# Designing an Antibody Against the Ner DNA-Binding Domain: A Guided Tutorial

## The chemical problem

The target is the Ner winged helix-turn-helix DNA-binding domain-containing protein. The binder is an antibody Fv, made of a heavy-chain and a light-chain variable domain. Every structure and every change in binding described here is computed, not measured, so whether any of these designs really binds is unknown.

Target sequence: MNEKSASKKASPKDWHRADIVAAVRKAGWSLRKLAKHHGYACATQLTVALDRPWPKGERLIAEAIGTDAQTIWPSRYADKDTTGSNKRNCQQGNRKAA

Starting binder: VH: QVQLVQSGAEVKKPGASVKVSCKASGYTFTGYGMHWVRQAPGQRPEWMGWISSTGRVTKYSQKFQDRVNLTRDTSASTVFMELINLRFEDTAIYYCIRSLRGYPWGQGTLVTVSS VL: EIVLTQSPLSLPVTLGQPASISCRSSQDLRDPGGNTDLNWFQQRPGQSPRRLIYKVSNRDSGVPDRFSGSGSGTDFTLRISRVEAEDIGVYYCMQDLQHTLTFGQGTRLEIK

Residues are numbered sequentially along each chain. The site is chemically mixed. Target Lys56 and Arg59 are positive, Glu63 and Asp68 are negative, Tyr40 and Trp54 offer aromatic surface, and His37, His38 and Gln45 are polar. A binder has to match each patch without spoiling its neighbour. Each round below tests one swap, or several together, on the best design so far. Try to answer each problem before reading its solution.

## CDR-L1 at Tyr40, CDR-H2 at Asp68

Round 1. Problem: Light-chain Asn35, in CDR-L1, hydrogen-bonds to the backbone of target Gly39 and packs against target Tyr40. Suppose N35S were introduced into the light-chain. What would happen to binding?

Solution: It would likely improve, and the swap is carried forward. Ser35 still packs against Tyr40, but the bond to Gly39 is gone and the pose shifts. These contacts alone don't explain the predicted gain.

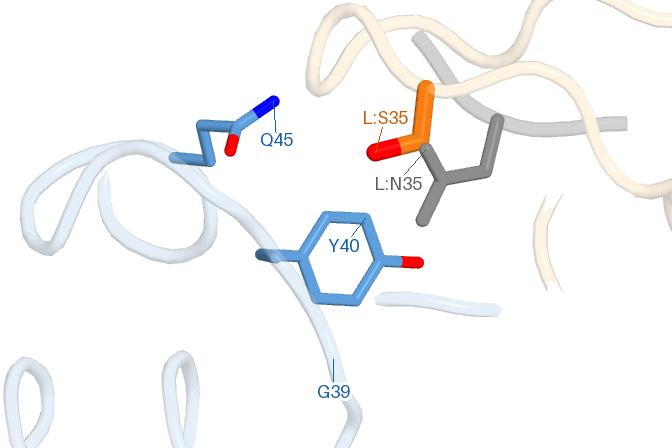
Light-chain N35S near target Gly39, Tyr40 and Gln45, with the old side chain in gray, the new one in orange and the target's residues in blue. Throughout, dashed lines are the polar contacts of just the one model drawn; the description keeps to bonds found in a majority of the models.

Round 2. Problem: Heavy-chain Ser52, in CDR-H2, hydrogen-bonds to target Asp68. With respect to the target, is the heavy-chain S52G variant predicted to be an improvement on the best design so far?

Solution: No, a step backward, so the best design stays as it was. Gly52 makes no lasting contact with the target, and the pose shifts. A likely reason is that glycine has no side chain with which to replace the lost hydrogen bond.

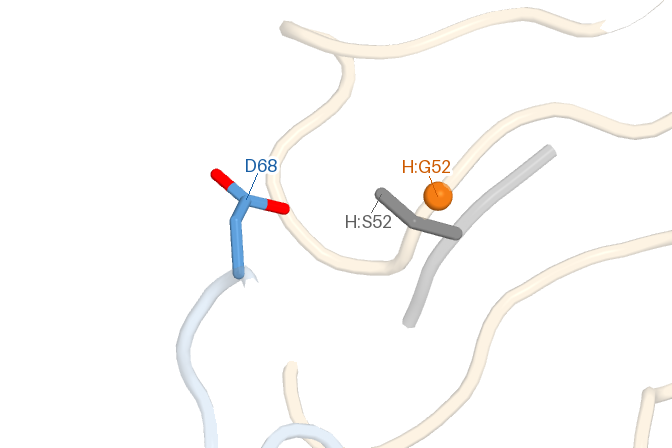
Heavy-chain S52G beside target Asp68.

Round 3. Problem: Heavy-chain Thr54 packs against target Thr67 and Asp68 and hydrogen-bonds to Asp68. Light-chain Pro32 packs on target Trp54, and light-chain Gln98, in CDR-L3, on target Pro55. Will heavy-chain T54S + light-chain P32S + light-chain Q98L let the binder engage the target more strongly?

Solution: No, much less strongly by prediction, and the swaps are dropped. Ser54 keeps its hydrogen bond but loses the packing, Ser32 still covers Trp54, and Leu98 finds no stable partner. Heavy-chain Trp50 also loses its packing on target Arg59. The trio can't be untangled, so no single swap takes the blame.

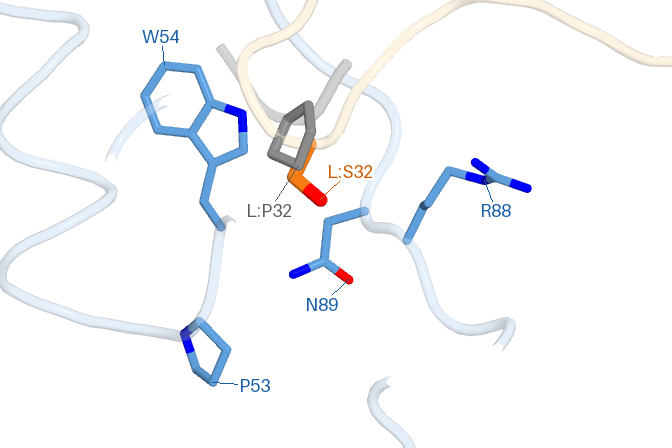
Light-chain P32S near target Pro53, Trp54, Arg88 and Asn89, with the old binder laid onto the new pose.

Round 4. Problem: Heavy-chain Gly55, in CDR-H2, has no lasting contact with the target. Classify the predicted effect of heavy-chain G55F on interface affinity: enhancing, neutral or detrimental?

Solution: Detrimental, and strongly so; the best design is unchanged. The model gives no reliable placement for Phe55, so there are no new contacts to read. Perhaps the loop has no room for a large ring where it had no side chain at all.

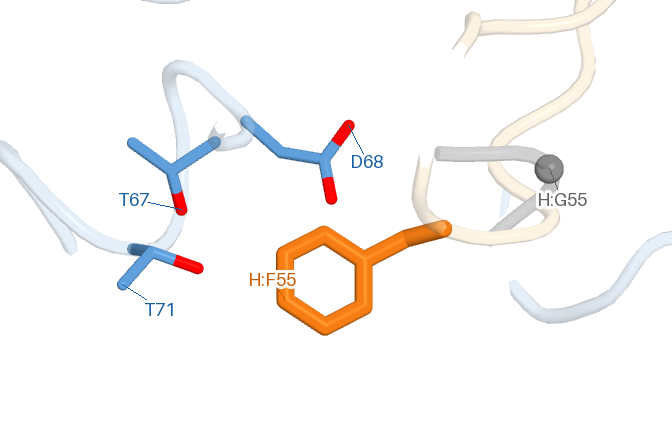
Heavy-chain G55F near target Thr67, Asp68 and Thr71, with the variant laid onto the earlier design's pose.

## CDR-L1 beside Gln45 and Trp54

Round 5. Problem: Light-chain Pro32 packs on target Trp54, light-chain Gly33 hydrogen-bonds to target Gln45 through its own backbone, and light-chain His99, in CDR-L3, hydrogen-bonds to target Arg59. Suppose P32D + G33A + H99Q were introduced into the light-chain. What would happen to binding?

Solution: It would probably weaken, and the best design stays in place. Asp32 still packs on Trp54. Ala33 keeps the backbone bond and adds packing on Tyr40, Gln45 and Trp54. Gln99, however, has only a marginal contact with Arg59. That loss may contribute, but the three swaps were never separated.

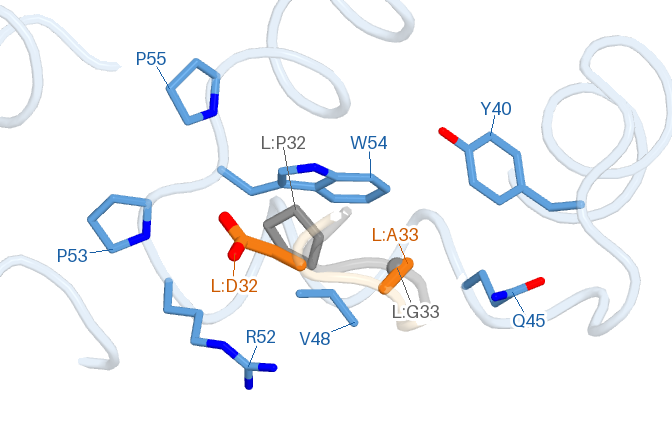
Light-chain P32D and G33A near target Tyr40, Gln45, Val48, Arg52, Pro53, Trp54 and Pro55.

Round 6. Problem: Light-chain Asp31, in CDR-L1, hydrogen-bonds to target Tyr40 and packs on target Trp54. Is the light-chain D31W variant predicted to be an improvement on the best design so far?

Solution: No, a large step backward, and it is not kept. Trp31 can't be placed with any confidence, so its contacts are unknown. One plausible reason is size: tryptophan is far bulkier than aspartate.

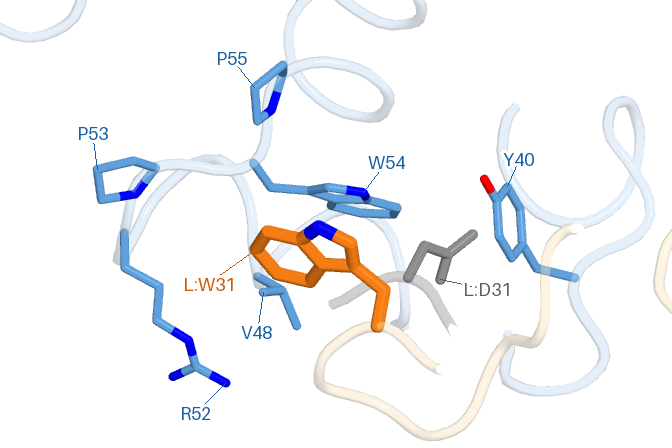
Light-chain D31W near target Tyr40, Val48, Arg52, Pro53, Trp54 and Pro55.

Round 7. Problem: Heavy-chain Gly33, in CDR-H1, makes a backbone hydrogen bond to target Glu63. Heavy-chain Arg56 forms a salt bridge with target Asp68, and light-chain Gly33 makes its backbone bond to target Gln45. Will heavy-chain G33H + heavy-chain R56K + light-chain G33K let the binder engage the target more strongly?

Solution: No, much less strongly by prediction, so the best design carries on unchanged. None of the three new side chains has a trustworthy position. Lysine keeps the positive charge of Arg56, but the result can't be divided among the swaps.

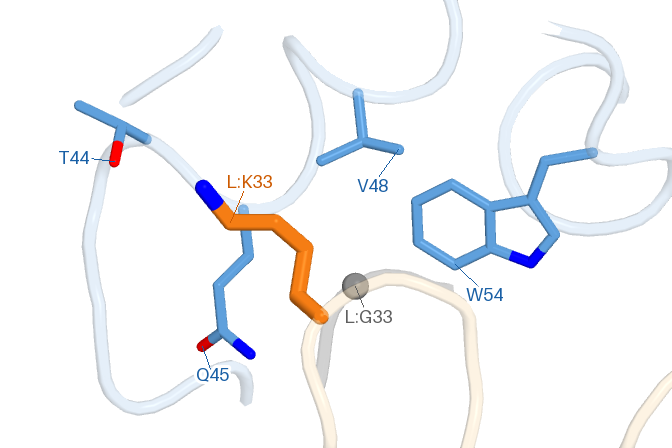
Light-chain G33K near target Thr44, Gln45, Val48 and Trp54, with the variant laid onto the earlier design's pose.

## CDR-H2 and its surroundings

Round 8. Problem: Heavy-chain Tyr32, in CDR-H1, lightly touches target His37 and Glu63. Heavy-chain Thr54 packs on target Thr67 and Asp68 and hydrogen-bonds to Asp68. Light-chain Asp37 forms a salt bridge with target Lys56. Classify the predicted effect of heavy-chain Y32P + heavy-chain T54S + light-chain D37N on interface affinity.

Solution: Detrimental; the best design stands. Pro32 grazes only Glu63, Ser54 keeps just its hydrogen bond, and Asn37 has a hydrogen bond to Lys56 in place of the salt bridge. Heavy-chain Arg56 gains a bond to Thr71, while Ser52 loses its bond to Asp68 and Val57 its packing there. Losing the negative charge opposite Lys56 may matter, but nothing isolates it.

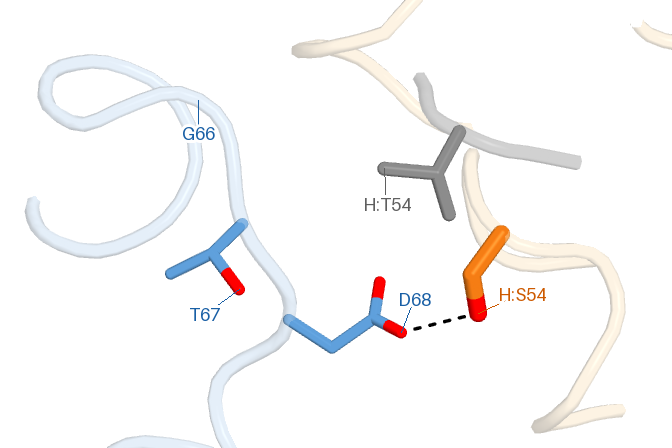
Heavy-chain T54S near target Gly66, Thr67 and Asp68.

Round 9. Problem: Heavy-chain Ser53 makes slight contact with target Glu63 and Thr67. Heavy-chain Lys59 sits near target Lys80, a pairing of like charges. Light-chain Pro32 packs on target Trp54. Suppose heavy-chain S53H + heavy-chain K59D + light-chain P32S were introduced. What would happen to binding?

Solution: It would probably weaken by a wide margin, and the swaps are set aside. Replacing Lys59 with aspartate looks sensible on charge alone, yet the model can't settle where any of the new residues sit. The contacts therefore offer no explanation.

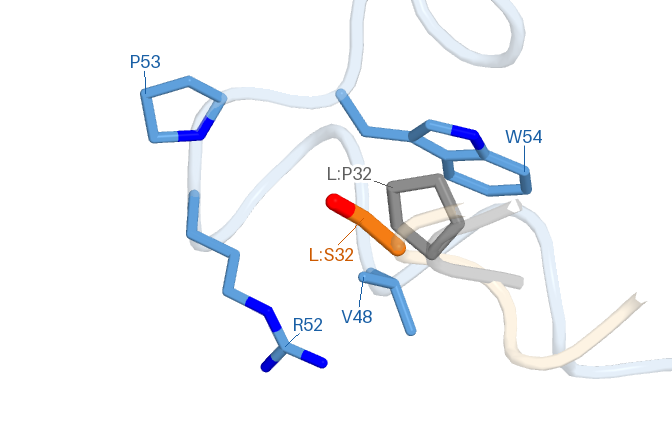
Light-chain P32S near target Val48, Arg52, Pro53 and Trp54.

Round 10. Problem: Heavy-chain Thr58, late in CDR-H2, has only faint contact with target Asn89 and Cys90. Is the heavy-chain T58R variant predicted to be an improvement on the best design so far?

Solution: No, roughly equal, so the earlier design is retained. Arg58 hydrogen-bonds to the backbone of target Gly84, heavy-chain Tyr60 now packs on target Asn86, and Lys59 moves away from Lys80. The contacts don't show why these apparent gains bring no predicted benefit.

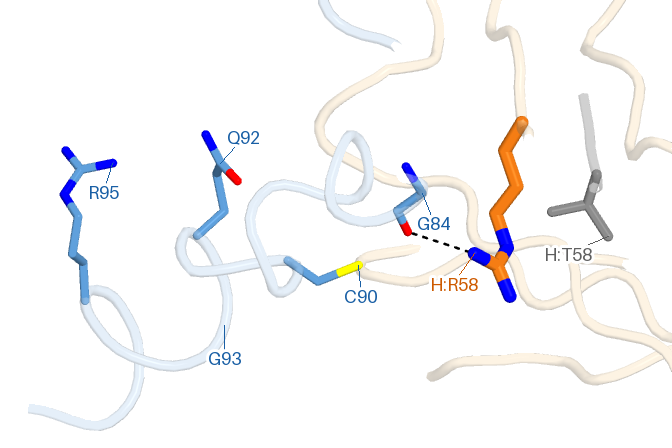
Heavy-chain T58R near target Gly84, Cys90, Gln92, Gly93 and Arg95.

## CDR-L1 again, and the loops around it

Round 11. Problem: Light-chain Gly33 offers target Gln45 only a backbone hydrogen bond. Will light-chain G33S let the binder engage the target more strongly?

Solution: Yes, much more strongly by prediction, and G33S joins the best design. Ser33 keeps the backbone bond, adds a side-chain hydrogen bond to Gln45, and packs on Gln45, Val48 and Trp54. This comes despite the loss of Asp31's bond to Tyr40 and a backbone bond from light-chain Asp96 to Lys56. A small polar side chain probably suits polar Gln45.

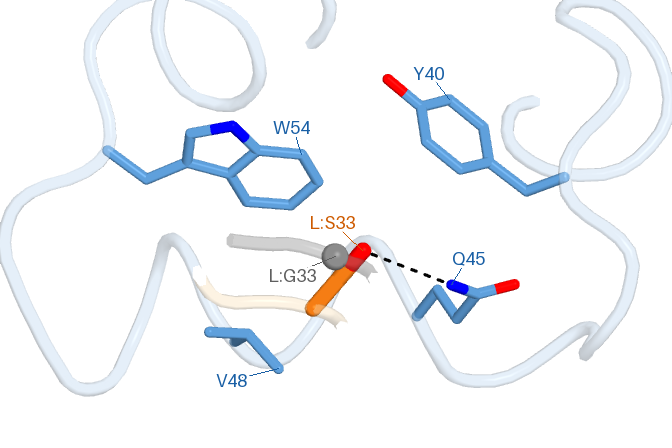
Light-chain G33S near target Tyr40, Gln45, Val48 and Trp54.

Round 12. Problem: Light-chain Ser33 now hydrogen-bonds to target Gln45 through both backbone and side chain, and packs on Gln45, Val48 and Trp54. Classify the predicted effect of light-chain S33I on interface affinity.

Solution: Detrimental, by a large margin; Ser33 stays. Ile33 packs on Tyr40, Gln45, Val48 and Trp54, but both of its hydrogen bonds to Gln45 disappear, as does the one from light-chain Ser35. Isoleucine's side chain can't hydrogen-bond, so greasy contact probably doesn't make up for the lost polar ones.

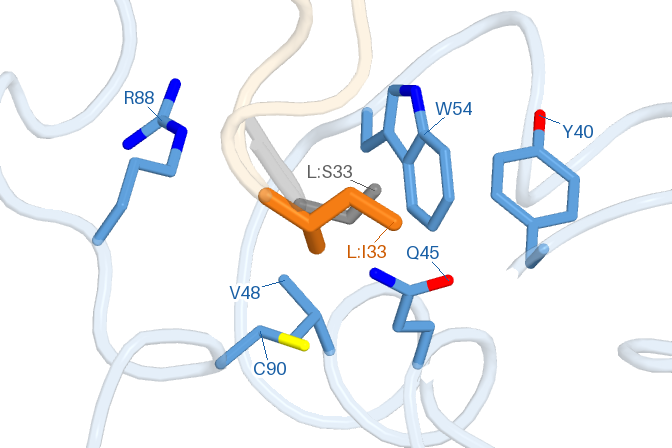
Light-chain S33I near target Tyr40, Gln45, Val48, Trp54, Arg88 and Cys90, with the old binder laid onto the new pose.

Round 13. Problem: Heavy-chain Gly33 makes a backbone bond to target Glu63, and heavy-chain Trp50 packs on target Arg59. Light-chain Lys55, in CDR-L2, hydrogen-bonds to the backbone of target His38 and packs on Gly39 and Tyr40, though it lies close to like-charged Lys56. Suppose heavy-chain G33K + heavy-chain W50E + light-chain K55Y were introduced. What would happen to binding?

Solution: It would probably weaken greatly, and the best design is untouched. Lys33 keeps the backbone bond and packs on Arg59, but brings a like charge beside it. Glu50 holds on to nothing. Tyr55 bonds to Tyr40 and packs on it and on Ala98. Crowding Arg59 with another positive charge may hurt, though the swaps can't be told apart.

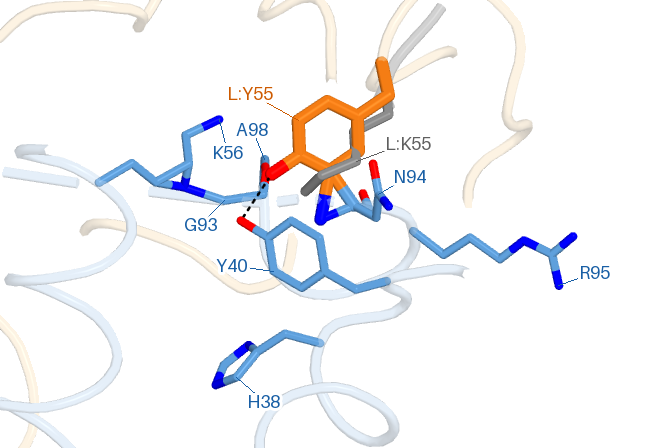
Light-chain K55Y near target His38, Tyr40, Lys56, Gly93, Asn94, Arg95 and Ala98.

Round 14. Problem: In the current design, light-chain Asp31 packs on target Trp54. Is the light-chain D31K variant predicted to be an improvement on the best design so far?

Solution: No, a large step backward, so Asp31 remains. Lys31 has no dependable placement, and hence no contacts to interpret. Lysine, like the tryptophan tried here earlier, is larger than aspartate, so size may be part of the trouble.

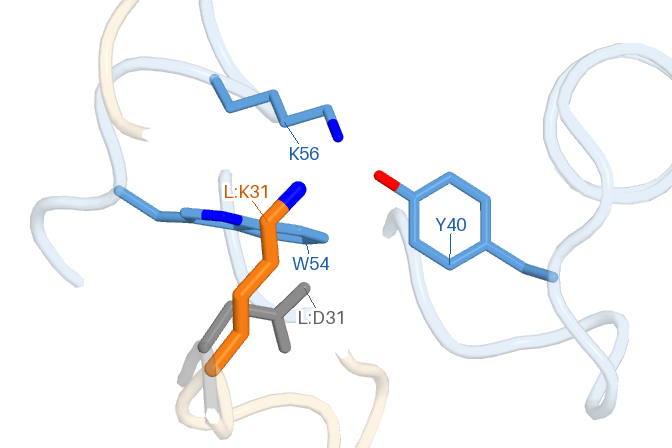
Light-chain D31K near target Tyr40, Trp54 and Lys56, with the variant laid onto the earlier design's pose.

## CDR-H2 at Asp68, CDR-H3 at His37 and Leu60

Round 15. Problem: Heavy-chain Tyr32 now hydrogen-bonds to target His37. Heavy-chain Thr54 packs on target Thr67 and Asp68 and bonds to Asp68, and heavy-chain Leu100, in CDR-H3, packs on target Leu60. Will Y32F + T54D + L100V in the heavy-chain let the binder engage the target more strongly?

Solution: No, far less strongly by prediction, and all three are dropped. Phe32 packs on Glu63 but loses the bond to His37. Asp54 faces like-charged Asp68, and Val100 makes only glancing contact with Arg59, Leu60 and Glu63. Ser52 and Arg56 also lose their links to Asp68. Repulsion between the two aspartates is a likely contributor, but not a proven one.

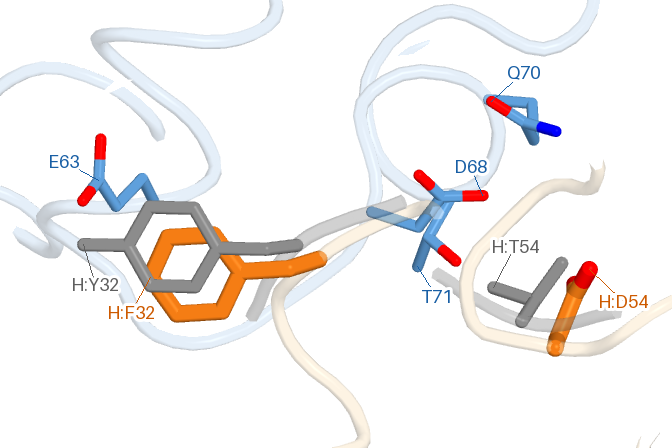
Heavy-chain Y32F and T54D near target Glu63, Asp68, Gln70 and Thr71, with the old binder laid onto the new pose.

Round 16. Problem: Heavy-chain Val57, in CDR-H2, packs on target Asp68 and Gln70. Classify the predicted effect of heavy-chain V57L on interface affinity.

Solution: Detrimental; Val57 is kept. Leu57 still packs on Asp68 but no longer on Gln70, and light-chain Pro32 loses a backbone bond to target Arg52. The extra bulk brings no new contact, which may be why it doesn't help.

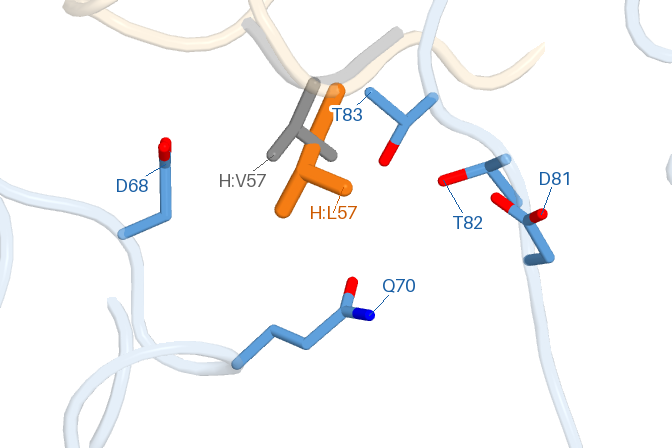
Heavy-chain V57L near target Asp68, Gln70, Asp81, Thr82 and Thr83.

Round 17. Problem: Heavy-chain Val57 packs on target Asp68 and Gln70, and heavy-chain Leu100 on target Leu60. Heavy-chain Arg101, in CDR-H3, packs on target His37 and hydrogen-bonds to both its side chain and its backbone. Suppose V57T + L100F + R101I were introduced into the heavy-chain. What would happen to binding?

Solution: It would likely improve, and all three are carried forward. Thr57 hydrogen-bonds to Asp68, Phe100 packs on His38, Lys56 and Leu60, and Ile101 packs on His37 and His38 but gives up Arg101's hydrogen bonds. The broader packing from Phe100's large aromatic ring may help, but credit belongs to the set.

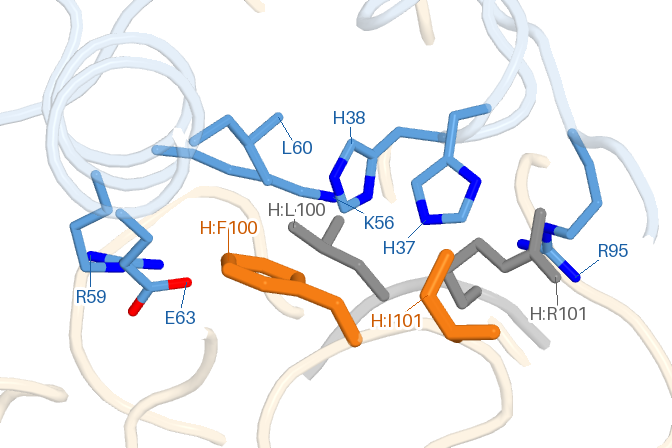
Heavy-chain L100F and R101I near target His37, His38, Lys56, Arg59, Leu60, Glu63 and Arg95.

This last design is the overall best, and is predicted to bind far better than the start. It carries light-chain N35S + G33S and heavy-chain V57T + L100F + R101I.

Final binder: VH: QVQLVQSGAEVKKPGASVKVSCKASGYTFTGYGMHWVRQAPGQRPEWMGWISSTGRTTKYSQKFQDRVNLTRDTSASTVFMELINLRFEDTAIYYCIRSFIGYPWGQGTLVTVSS VL: EIVLTQSPLSLPVTLGQPASISCRSSQDLRDPSGSTDLNWFQQRPGQSPRRLIYKVSNRDSGVPDRFSGSGSGTDFTLRISRVEAEDIGVYYCMQDLQHTLTFGQGTRLEIK

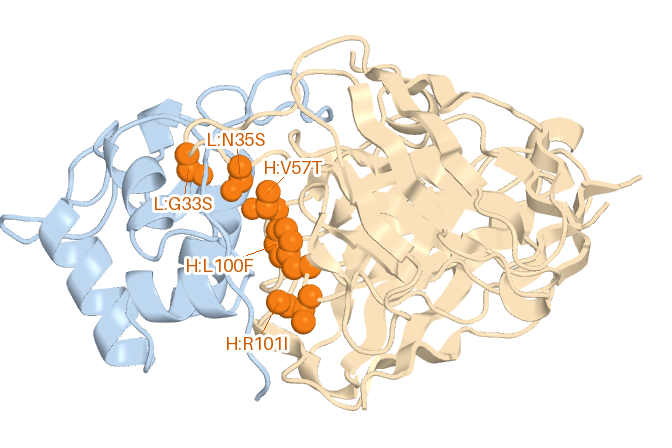
The whole final complex, with the target in pale blue, the binder in pale orange, and the side chains that differ from the start as orange spheres.

## What this target wants from a binder

The clearest lesson is at light-chain position 33, facing target Gln45. The predictions favor serine, which is small and able to hydrogen-bond; isoleucine packs there but fares far worse. Next to it, light-chain Asp31 is best left alone, since both larger replacements are predicted to be very costly. Serine is also favored at light-chain 35, for reasons the contacts leave open.

Around target Asp68, the predictions favor small hydrogen-bonding side chains and a positive charge: heavy-chain Ser52, Thr54, Arg56 and Thr57. Losing Ser52's side chain is harmful by itself. Avoid phenylalanine at heavy-chain 55 and leucine at 57, and be wary of a negative charge at 54, although that was tried only in company.

In CDR-H3, phenylalanine at 100 and isoleucine at 101 give broad packing over His37, His38, Lys56 and Leu60. They arrived together with Thr57, so their separate worth is unknown.

Several other contacts persist in the final model and seem worth keeping: light-chain Asp37 and Asp96 with Lys56, light-chain His99 and heavy-chain Trp50 with Arg59, and light-chain Lys55 with the backbone of His38. The evidence for them is weaker, because swaps at Asp37, His99, Trp50 and Lys55 were tested only in groups, and Asp96 was never changed. Overall, the predictions favor matching charge and polarity residue by residue, and adding bulk only where it finds a surface to cover.